The starting design is an antibody Fv directed at an actinomycete response regulator of citrate/malate metabolism.

Target sequence: MQTAELVRDALHSADDDLSATECAASTGLSRVSARRYLEHFAESGTAEVRLKYGTAGRPERRYHWIGT

Starting design: VH: QVQLVQSGAEVKKPGASVKVSCKASGYTYTSYEDSWVRQAPGQGIEWMGWISSNSGSTNYAQKVQGRVTMTTDRSTSTAYMDLRSLRSDDTAVYYCARRNLRRPRGDGGLHGKEVWGQGTTVTVSS VL: DVVMTQSPLSLPVTLGQPASISCRSSQSPNELLLLLGLNWFQQRPGQSPRRLIYKADKRLSGVPDRFSGSGSGTDFTLKISRVEAEDVGFYYCMQMFSMRYTFGGGTKVEIK

Predicted complex (target, then binder):
């Protein structure tokens, strides 16, 4: 299975959203690799990024499937 | 209040076609995925396919591939499912279901939650 | 395509008692993705289906907390901790995988 297809499938299957960490866990990719594909989909308009704010640190990036 | 309203019941003969419509009311989103499922009498739910409002891309179940066409009209917020070469085992209640794909900030309540149509009974008999 | 097998097919339950429904996915080379796309639906008599659980264990808004999901790999479970009269109906697992959806055969829950 192609790596891009694996990330796309995870994103579509999540239905609501997922983080790069969750995508990596679901696909077996490294978090760095998963994030790279997720950001590519966000840049191409296949996904949307929403920021989730926590108590401290930088907000978490959550990726949501749009499809194009 | 968002609703999906489907077209009325249909009685068809084998070999004919049926086109079921699914229109949203109270729905302001233009980016969504519409799925079609069916349920034969006394049977479980069978997924038929989905269509994206964004691209018009479709994905059809193997069992109906080649006989089904799904379309969407974003201007009227209406989806259509056209099933051709009908057989008696196509007798079922057909449902549409819509999930939002994209929304401006503040769409906290609709992720993972789809709206369902009321169902359309299609009867195929000789 | 993935095949989803549910058991039992019929589940008569005494009011107030727990109910448990199993769903098993056929073999898939991408088992890590199955949990992410595992959903549970309820269909009350005469009504359209409604989703209860997504991502195997997450309840949708408005779903009572007596409903819980669990599982991993290819084996998933929906539990109702205390069955109420309004829980009568059919329950289906549904797997989202490879951009496609597959429903299980369903389980009829009824009060005995």
């Amino acid at each position: 299975m192609q790596t891009a297809e694996l990330v796309r499938d995870a994103l579509h299957s999540a239905d609501d959203d997922l983080s790069a960490t969750e995508c990596a866990a679901s696909t077996g990719l490294s978090r760095v690799s998963a994030r790279r594909y997720l950001e590519h989909f966000a840049e191409s308009g296949t996904a949307e990024v929403r920021l989730k704010y926590g108590t401290a640190g930088r907000p978490e990036r959550r990726y949501h499937w749009i499809g194009t | 209040q968002v609703q999906l309203v489907q077209s009325g019941a249909e009685v068809k003969k084998p070999g004919a076609s049926v086109k079921v419509s699914c229109k949203a009311s109270g729905y302001t989103y233009t980016s969504y995925e519409d799925s079609w499922v069916r349920q034969a009498p006394g049977q479980g739910i069978e997924w038929m396919g989905w269509i994206s409002s964004n691209s018009g891309s479709t994905n059809y179940a193997q069992k109906v591939q080649g006989r089904v066409t799904m379309t969407t009209d974003r201007s009227t917020s209406t989806a259509y499912m056209d099933l051709r070469s009908l057989r008696s085992d196509d007798t079922a209640v057909y449902y549409c279901a819509r999930r939002n794909l994209r929304r401006p900030r503040g769409d906290g309540g609709l992720h993972g939650k789809e709206v369902w149509g009321q169902g359309t009974t299609v009867t195929v008999s000789s | 395509d993935v095949v989803m097998t549910q058991s039992p097919l019929s589940l008569p339950v005494t009011l107030g008692q727990p109910a448990s429904i199993s769903c098993r996915s056929s073999q898939s080379p991408n088992e890590l993705l199955l949990l992410l796309g595992l959903n549970w639906f309820q269909q009350r008599p005469g009504q359209s289906p409604r989703r209860l659980i997504y991502k195997a264990d997450k309840r949708l808004s408005g779903v009572p907390d007596r409903f819980s999901g669990s599982g991993s790999g290819t084996d998933f479970t929906l539990k109702i901790s205390r069955v109420e009269a309004e829980d009568v109906g059919f329950y289906y697992c549904m797997q989202m995988f490879s951009m496609r959806y597959t429903f299980g055969g369903g389980t009829k829950v009824e009060i005995k």

Antibody residues are marked HC (heavy chain) or LC (light chain) and numbered sequentially along each chain. Unmarked residues belong to the target. All structures and binding outcomes here come from computation, not measurement.

The Fv sits across a helix, an acidic loop and the target's C-terminal end. LC Leu32, Leu33 and Leu36, in CDR-L1, cover a helical surface around Ala10 and Ser26. HC Glu33, HC Arg99 and LC Tyr101 hydrogen-bond to His12. In the acidic loop, Asp15 forms salt bridges with HC Arg99 and LC Arg51, and Asp16 pairs with LC Lys55. CDR-H2 and CDR-H3 follow the stretch from His64 to Thr68.

Each mutant is built on and compared with the baseline, the highest-ranking design up to that point.

## Mutant 1

Swapping HC asparagine 100 to glycine, LC asparagine 30 to tyrosine and LC methionine 96 to alanine ranks far lower. Both asparagines only graze the target, whereas LC Met96 rests on Ser13 and hydrogen-bonds to it through its backbone. The mutant cannot be placed reliably. A smaller side chain at LC 96 or a looser CDR-H3 could be responsible.

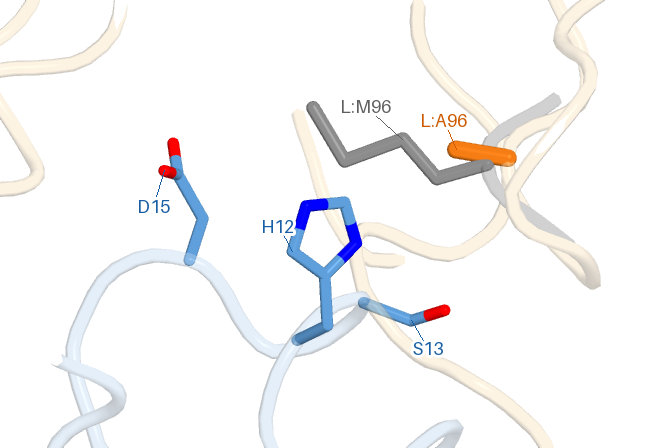
LC methionine 96 to alanine, overlaid on the earlier pose near His12, Ser13 and Asp15, with the old side chain gray, the new one orange and target residues blue. Each close-up shows one of several predicted models, with close polar atoms joined by dashes; the text goes by what most predictions agree on, which may be fewer bonds.

## Mutant 2

HC glutamate 33 to leucine, LC leucine 32 to threonine and LC methionine 99 to tryptophan are predicted to destabilize the complex greatly. No dependable pose emerges. Leucine cannot reproduce the glutamate's hydrogen bond to His12, and tryptophan may crowd the spot where methionine meets His12 and Trp65.

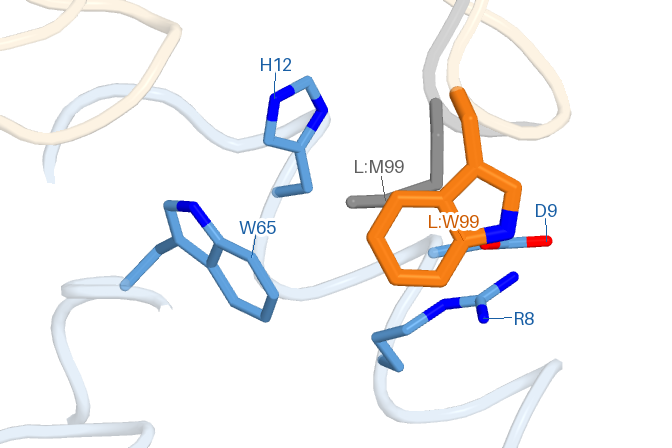
LC methionine 99 to tryptophan, overlaid on the earlier pose near His12 and Trp65.

## Mutant 3

With HC glycine 112 to alanine, the design ranks far higher and becomes the baseline. Glycine skims Asp15; alanine skims Asp16 as well, and HC Arg99 gains a hydrogen bond to the His12 backbone. These changes are small for such a gain. Alanine allows fewer backbone conformations than glycine, so it may steady CDR-H3.

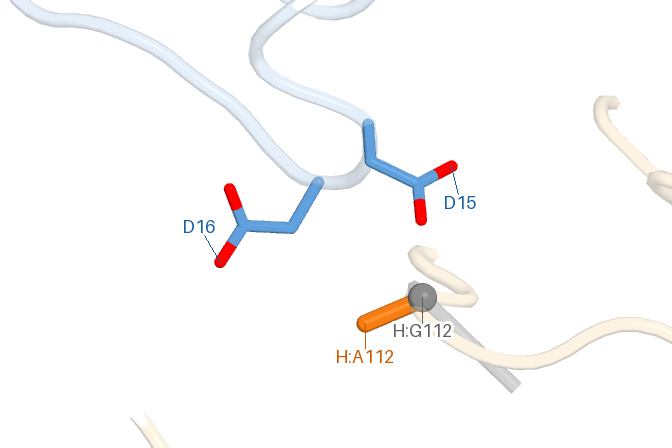
HC glycine 112 to alanine, beside Asp15 and Asp16.

## Mutant 4

Three LC swaps, leucine 32 to arginine, serine 98 to glutamine and methionine 99 to phenylalanine, give what is expected to be a much weaker binder. The original residues touch Ser26, Asp9 and the His12/Trp65 pair, respectively, while the mutant's placement is uncertain. As in mutant 2, a polar residue at LC 32 accompanies a ring at LC 99, so either could be at fault.

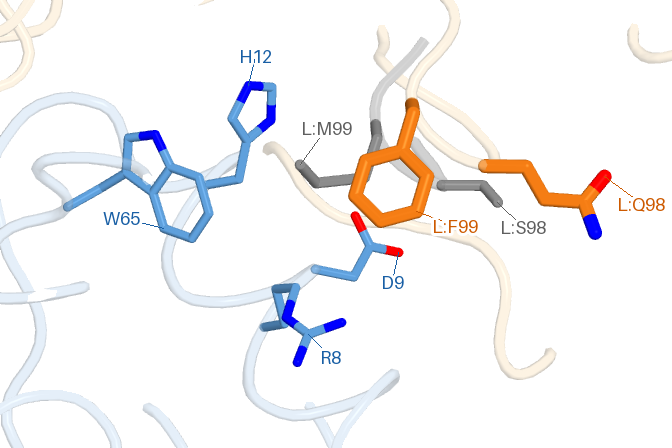
LC methionine 99 to phenylalanine and serine 98 to glutamine, overlaid on the earlier pose near Asp9, His12 and Trp65.

## Mutant 5

HC asparagine 54 to glutamine, HC leucine 110 to phenylalanine and LC glycine 37 to glutamate rank far lower. In the baseline, the asparagine bonds to the Ile66 backbone, the leucine lies against Asp17 and His64, and the glycine brushes Ser13. All three grow, and no trustworthy pose results, which may reflect crowding.

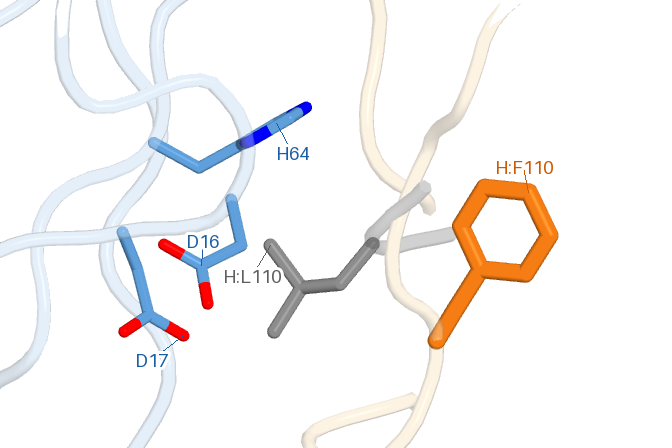
HC leucine 110 to phenylalanine, overlaid on the earlier pose near Asp16, Asp17 and His64.

## Mutant 6

Combining HC serine 55 to arginine, LC leucine 32 to glutamine and LC phenylalanine 97 to isoleucine is predicted to be strongly destabilizing. The pose is again unresolved. The serine and phenylalanine make only glancing contacts, so suspicion falls on losing the leucine against Ser26, although that swap is never tested alone.

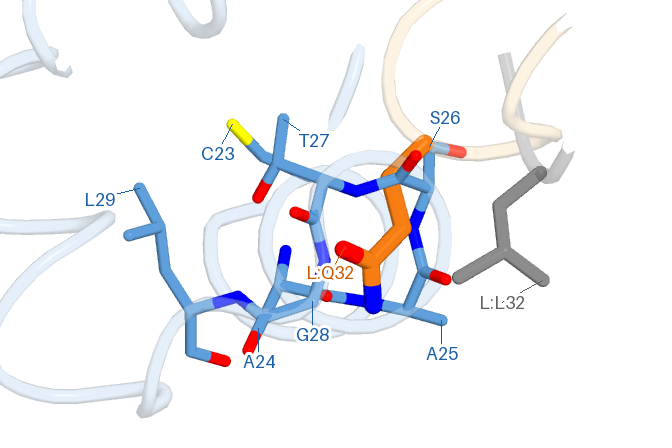
LC leucine 32 to glutamine, overlaid on the earlier pose near Ala25, Ser26 and Thr27.

## Mutant 7

The design ranks far lower with HC leucine 101 to methionine, HC aspartate 107 to glutamate and LC tyrosine 54 to asparagine. Methionine keeps contact with Trp65 and Ile66 but loses the backbone bond to His64, and glutamate drifts from Arg50. Asparagine bonds to Asp16 and the Ala14 backbone, yet lacks the ring that covered Asp16. LC Leu33 also loses its backbone bond with Ser26. The losses appear to outweigh the new bond.

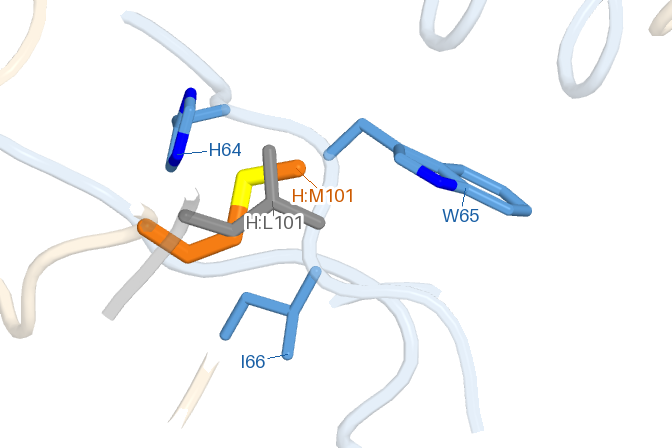
HC leucine 101 to methionine, beside His64, Trp65 and Ile66.

## Mutant 8

HC alanine 112 to histidine, LC leucine 33 to asparagine and LC methionine 96 to serine yield an expected weaker binder. The Fv adopts a different pose. HC His112 makes no lasting contact, LC Asn33 leaves Ala10 and Ser26 to bond with Glu39, and LC Ser96 trades Ser13 for a faint contact with Arg50. Removing hydrophobic side chains from the helices plausibly unseats the light chain.

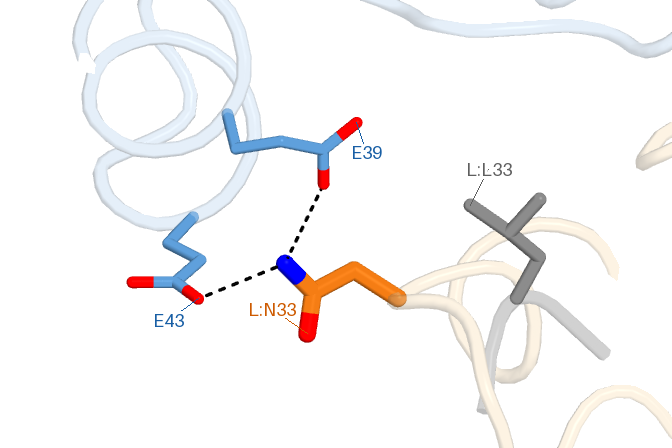
LC leucine 33 to asparagine near Glu39 and Glu43, with the old binder overlaid on the new pose.

## Mutant 9

HC serine 52 to asparagine, LC asparagine 30 to tyrosine and LC methionine 96 to lysine rank higher, and all three enter the baseline. Asparagine reaches the Ile66 backbone with a hydrogen bond, where serine had no steady partner. Tyrosine turns a light touch on Met1 and Leu6 into close packing and bonds to the Met1 backbone. Lysine still lies along Ser13, without the backbone bond, and adds a salt bridge to Asp15. Each could contribute. The tyrosine also appears in mutant 1, so it is unlikely to explain that drop by itself.

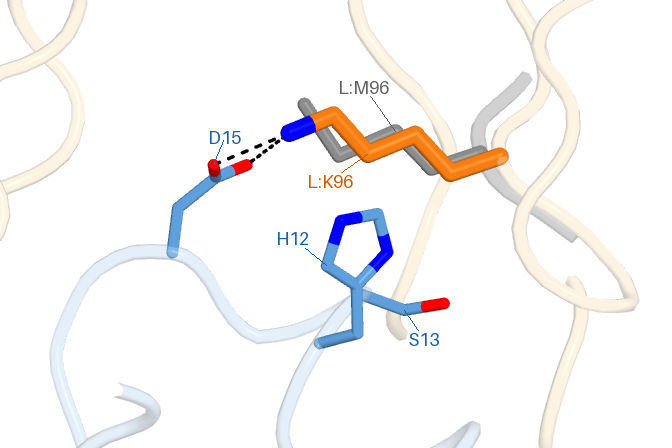
LC methionine 96 to lysine, beside His12, Ser13 and Asp15.

## Mutant 10

HC leucine 101 to phenylalanine, LC leucine 36 to phenylalanine and LC phenylalanine 97 to methionine are predicted to destabilize the complex. As in mutant 7, HC 101 loses its backbone bond to His64. LC Phe36 leaves Ala10, Ala14 and Leu18 for Ser26, suggesting that a ring fits the leucine's niche poorly, and LC Met97 gives up contact with Met1.

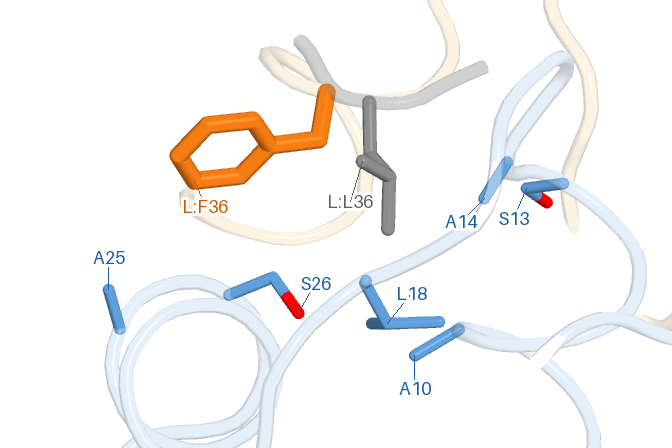
LC leucine 36 to phenylalanine, among Ala10, Ala14, Leu18 and Ser26.

## Mutant 11

Swapping HC arginine 103 to tyrosine leaves the ranking essentially unchanged, and the baseline stays. Tyrosine removes a positive charge near Arg50, lies against Arg50 and His64, and makes a backbone bond to Arg50. The contacts look better and do not explain the flat result.

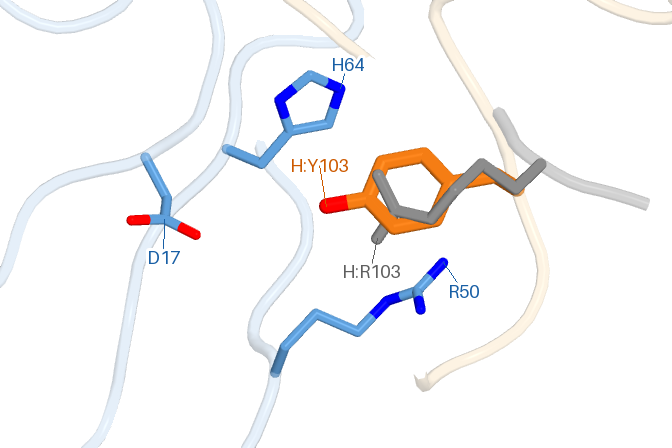
HC arginine 103 to tyrosine, beside Arg50 and His64.

## Mutant 12

A much weaker binder is expected from HC arginine 99 to threonine, HC arginine 102 to serine and LC leucine 33 to glutamine. Both shortened HC residues lose touch with the target, giving up a salt bridge to Asp15 and packing against Glu48 and Ile66. Glutamine bonds to the Ser26 backbone but abandons Asp9 and Ala10 for Leu6. The salt bridge is a likely part of the cost.

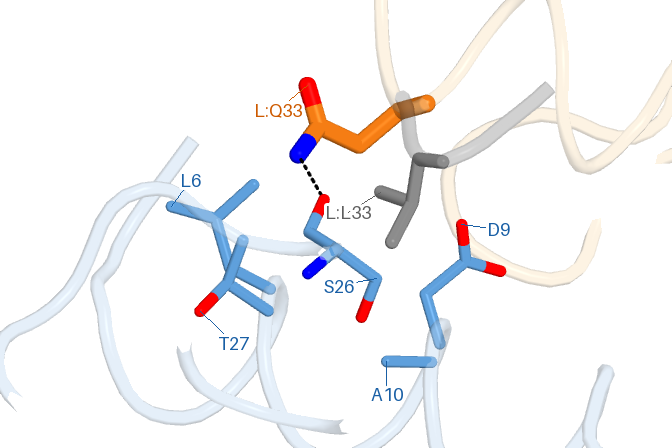
LC leucine 33 to glutamine, among Leu6, Asp9, Ala10 and Ser26.

## Mutant 13

HC alanine 112 to lysine, LC phenylalanine 97 to tyrosine and LC serine 98 to methionine rank about level with the baseline, which is retained. Lysine extends its contact from Asp15 to Asp16 and His64, without a salt bridge. Methionine keeps the backbone bond to Asp9 and adds packing there. Tyrosine leaves Met1, however, and hydrogen bonds to Met1 and Ser26 disappear, so gains and losses may cancel.

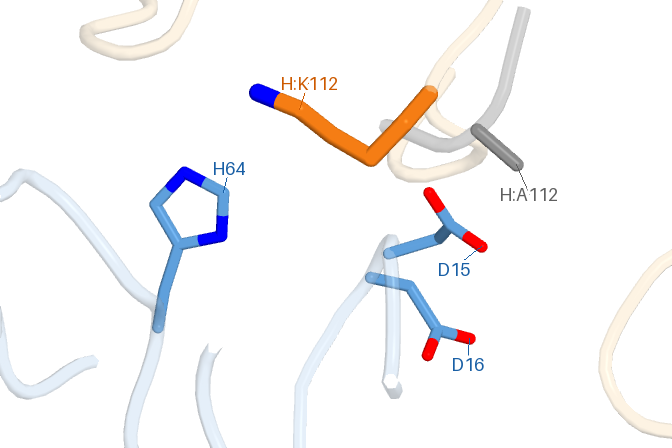
HC alanine 112 to lysine, beside Asp15, Asp16 and His64.

## Mutant 14

HC aspartate 107 to tyrosine, LC asparagine 39 to histidine and LC serine 98 to alanine are predicted to destabilize the complex sharply. Alanine preserves the backbone bond to Asp9, while the other two positions lose faint contacts with Arg50 and Asp15, respectively. The pose shifts, and heavy-chain contacts with His12, Thr68 and the Asp15 backbone are lost. The new rings may disturb the loops indirectly.

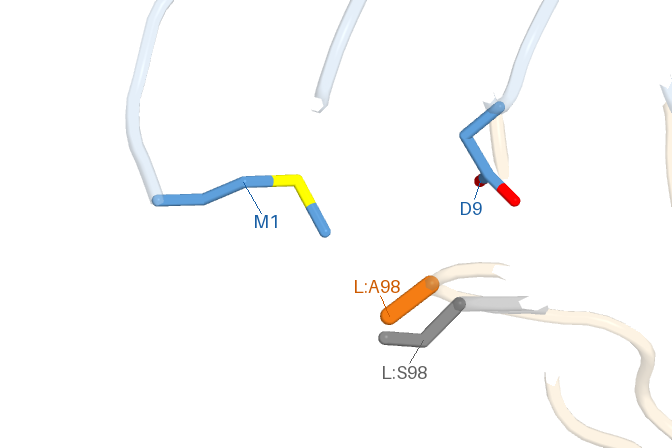
LC serine 98 to alanine, beside Met1 and Asp9.

## Mutant 15

With HC arginine 103 to lysine, LC leucine 33 to tyrosine and LC leucine 36 to histidine, the design ranks far lower. Lysine makes a backbone bond to Arg50. Tyrosine covers the leucine's old partners but loses the backbone bond with Ser26, and histidine leaves the Ala10/Ala14/Leu18 niche, as phenylalanine does in mutant 10. Since HC 103 tolerates change in mutant 11, the LC swaps are the likelier cause.

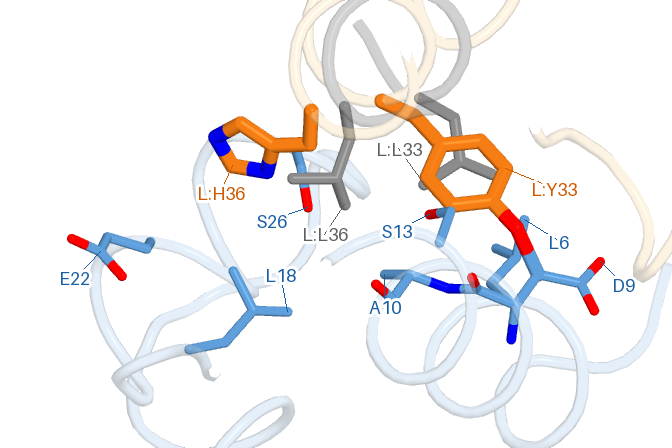
LC leucine 33 to tyrosine and leucine 36 to histidine, near Ala10, Leu18 and Ser26.

## Mutant 16

HC asparagine 54 to aspartate, HC histidine 111 to glycine and LC serine 98 to glutamine make for a far weaker predicted binder. The pose changes: HC 54 moves from the edge of Ile66 toward His12, and LC 98 exchanges its bond to Asp9 for contact with Ser26. HC 111 still just reaches Asp15 and Asp16. These contacts do not single out a cause.

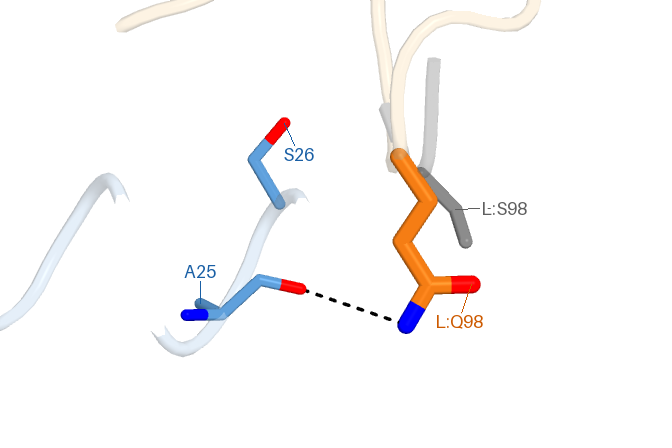
LC serine 98 to glutamine near Ala25 and Ser26, with the old binder overlaid on the new pose.

## Mutant 17

HC histidine 111 to glycine alone ranks about the same and is not carried forward. Both residues only skirt the acidic loop, and losing contacts between LC Tyr30 and Met1 and between HC Ala112 and Asp15 has no evident cost. Mutant 16's drop therefore probably involves its other swaps.

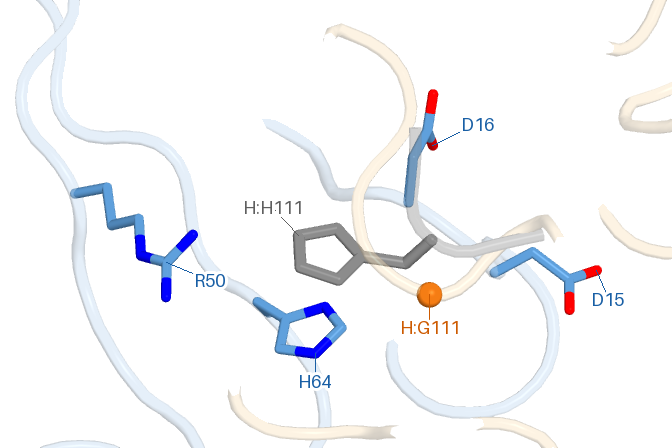
HC histidine 111 to glycine, near Asp15, Asp16 and His64.

## What the predictions favor

The best design is mutant 9, which carries HC Asn52, HC Ala112, LC Tyr30 and LC Lys96. It ranks far above the starting design, and its interface is predicted with confidence.

Final design: VH: QVQLVQSGAEVKKPGASVKVSCKASGYTYTSYEDSWVRQAPGQGIEWMGWINSNSGSTNYAQKVQGRVTMTTDRSTSTAYMDLRSLRSDDTAVYYCARRNLRRPRGDGGLHAKEVWGQGTTVTVSS VL: DVVMTQSPLSLPVTLGQPASISCRSSQSPYELLLLLGLNWFQQRPGQSPRRLIYKADKRLSGVPDRFSGSGSGTDFTLKISRVEAEDVGFYYCMQKFSMRYTFGGGTKVEIK

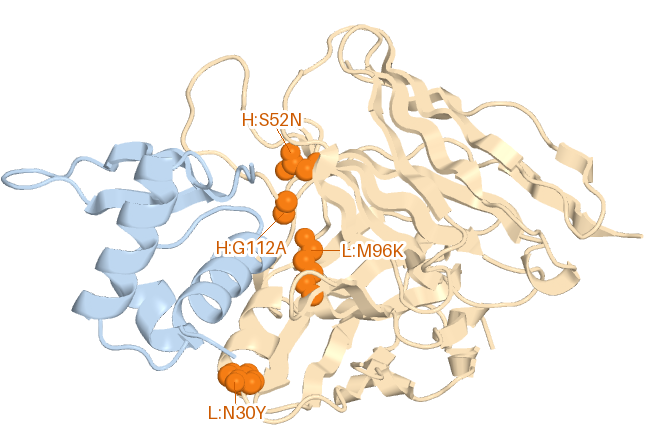
The final complex, with the target pale blue, the binder pale orange and side chains that differ from the start as orange spheres.

The predictions favor positive charge at the acidic loop: HC Arg99, LC Arg51 and LC Lys96 around Asp15, and LC Lys55 at Asp16, supported by the LC Tyr54 ring. The helical surface suits leucines at LC 32, 33 and 36, with tyrosine at LC 30 toward Met1 and Leu6. His12 takes hydrogen bonds from HC Glu33 and LC Tyr101 and packing from HC Trp50 and LC Met99. The C-terminal stretch suits HC Leu101 against Ile66 and small polar side chains at HC 52 and 55 that bond to its backbone.

Alanine in place of glycine at HC 112 is the only gain traced to a single swap, while HC 103 and 111 tolerate the swaps tested alone. The predictions argue against polar or aromatic replacements for the CDR-L1 leucines, rings at LC 99, glutamine at LC 98 and shortening HC Arg99, though each of these warnings rests on mutants with several swaps.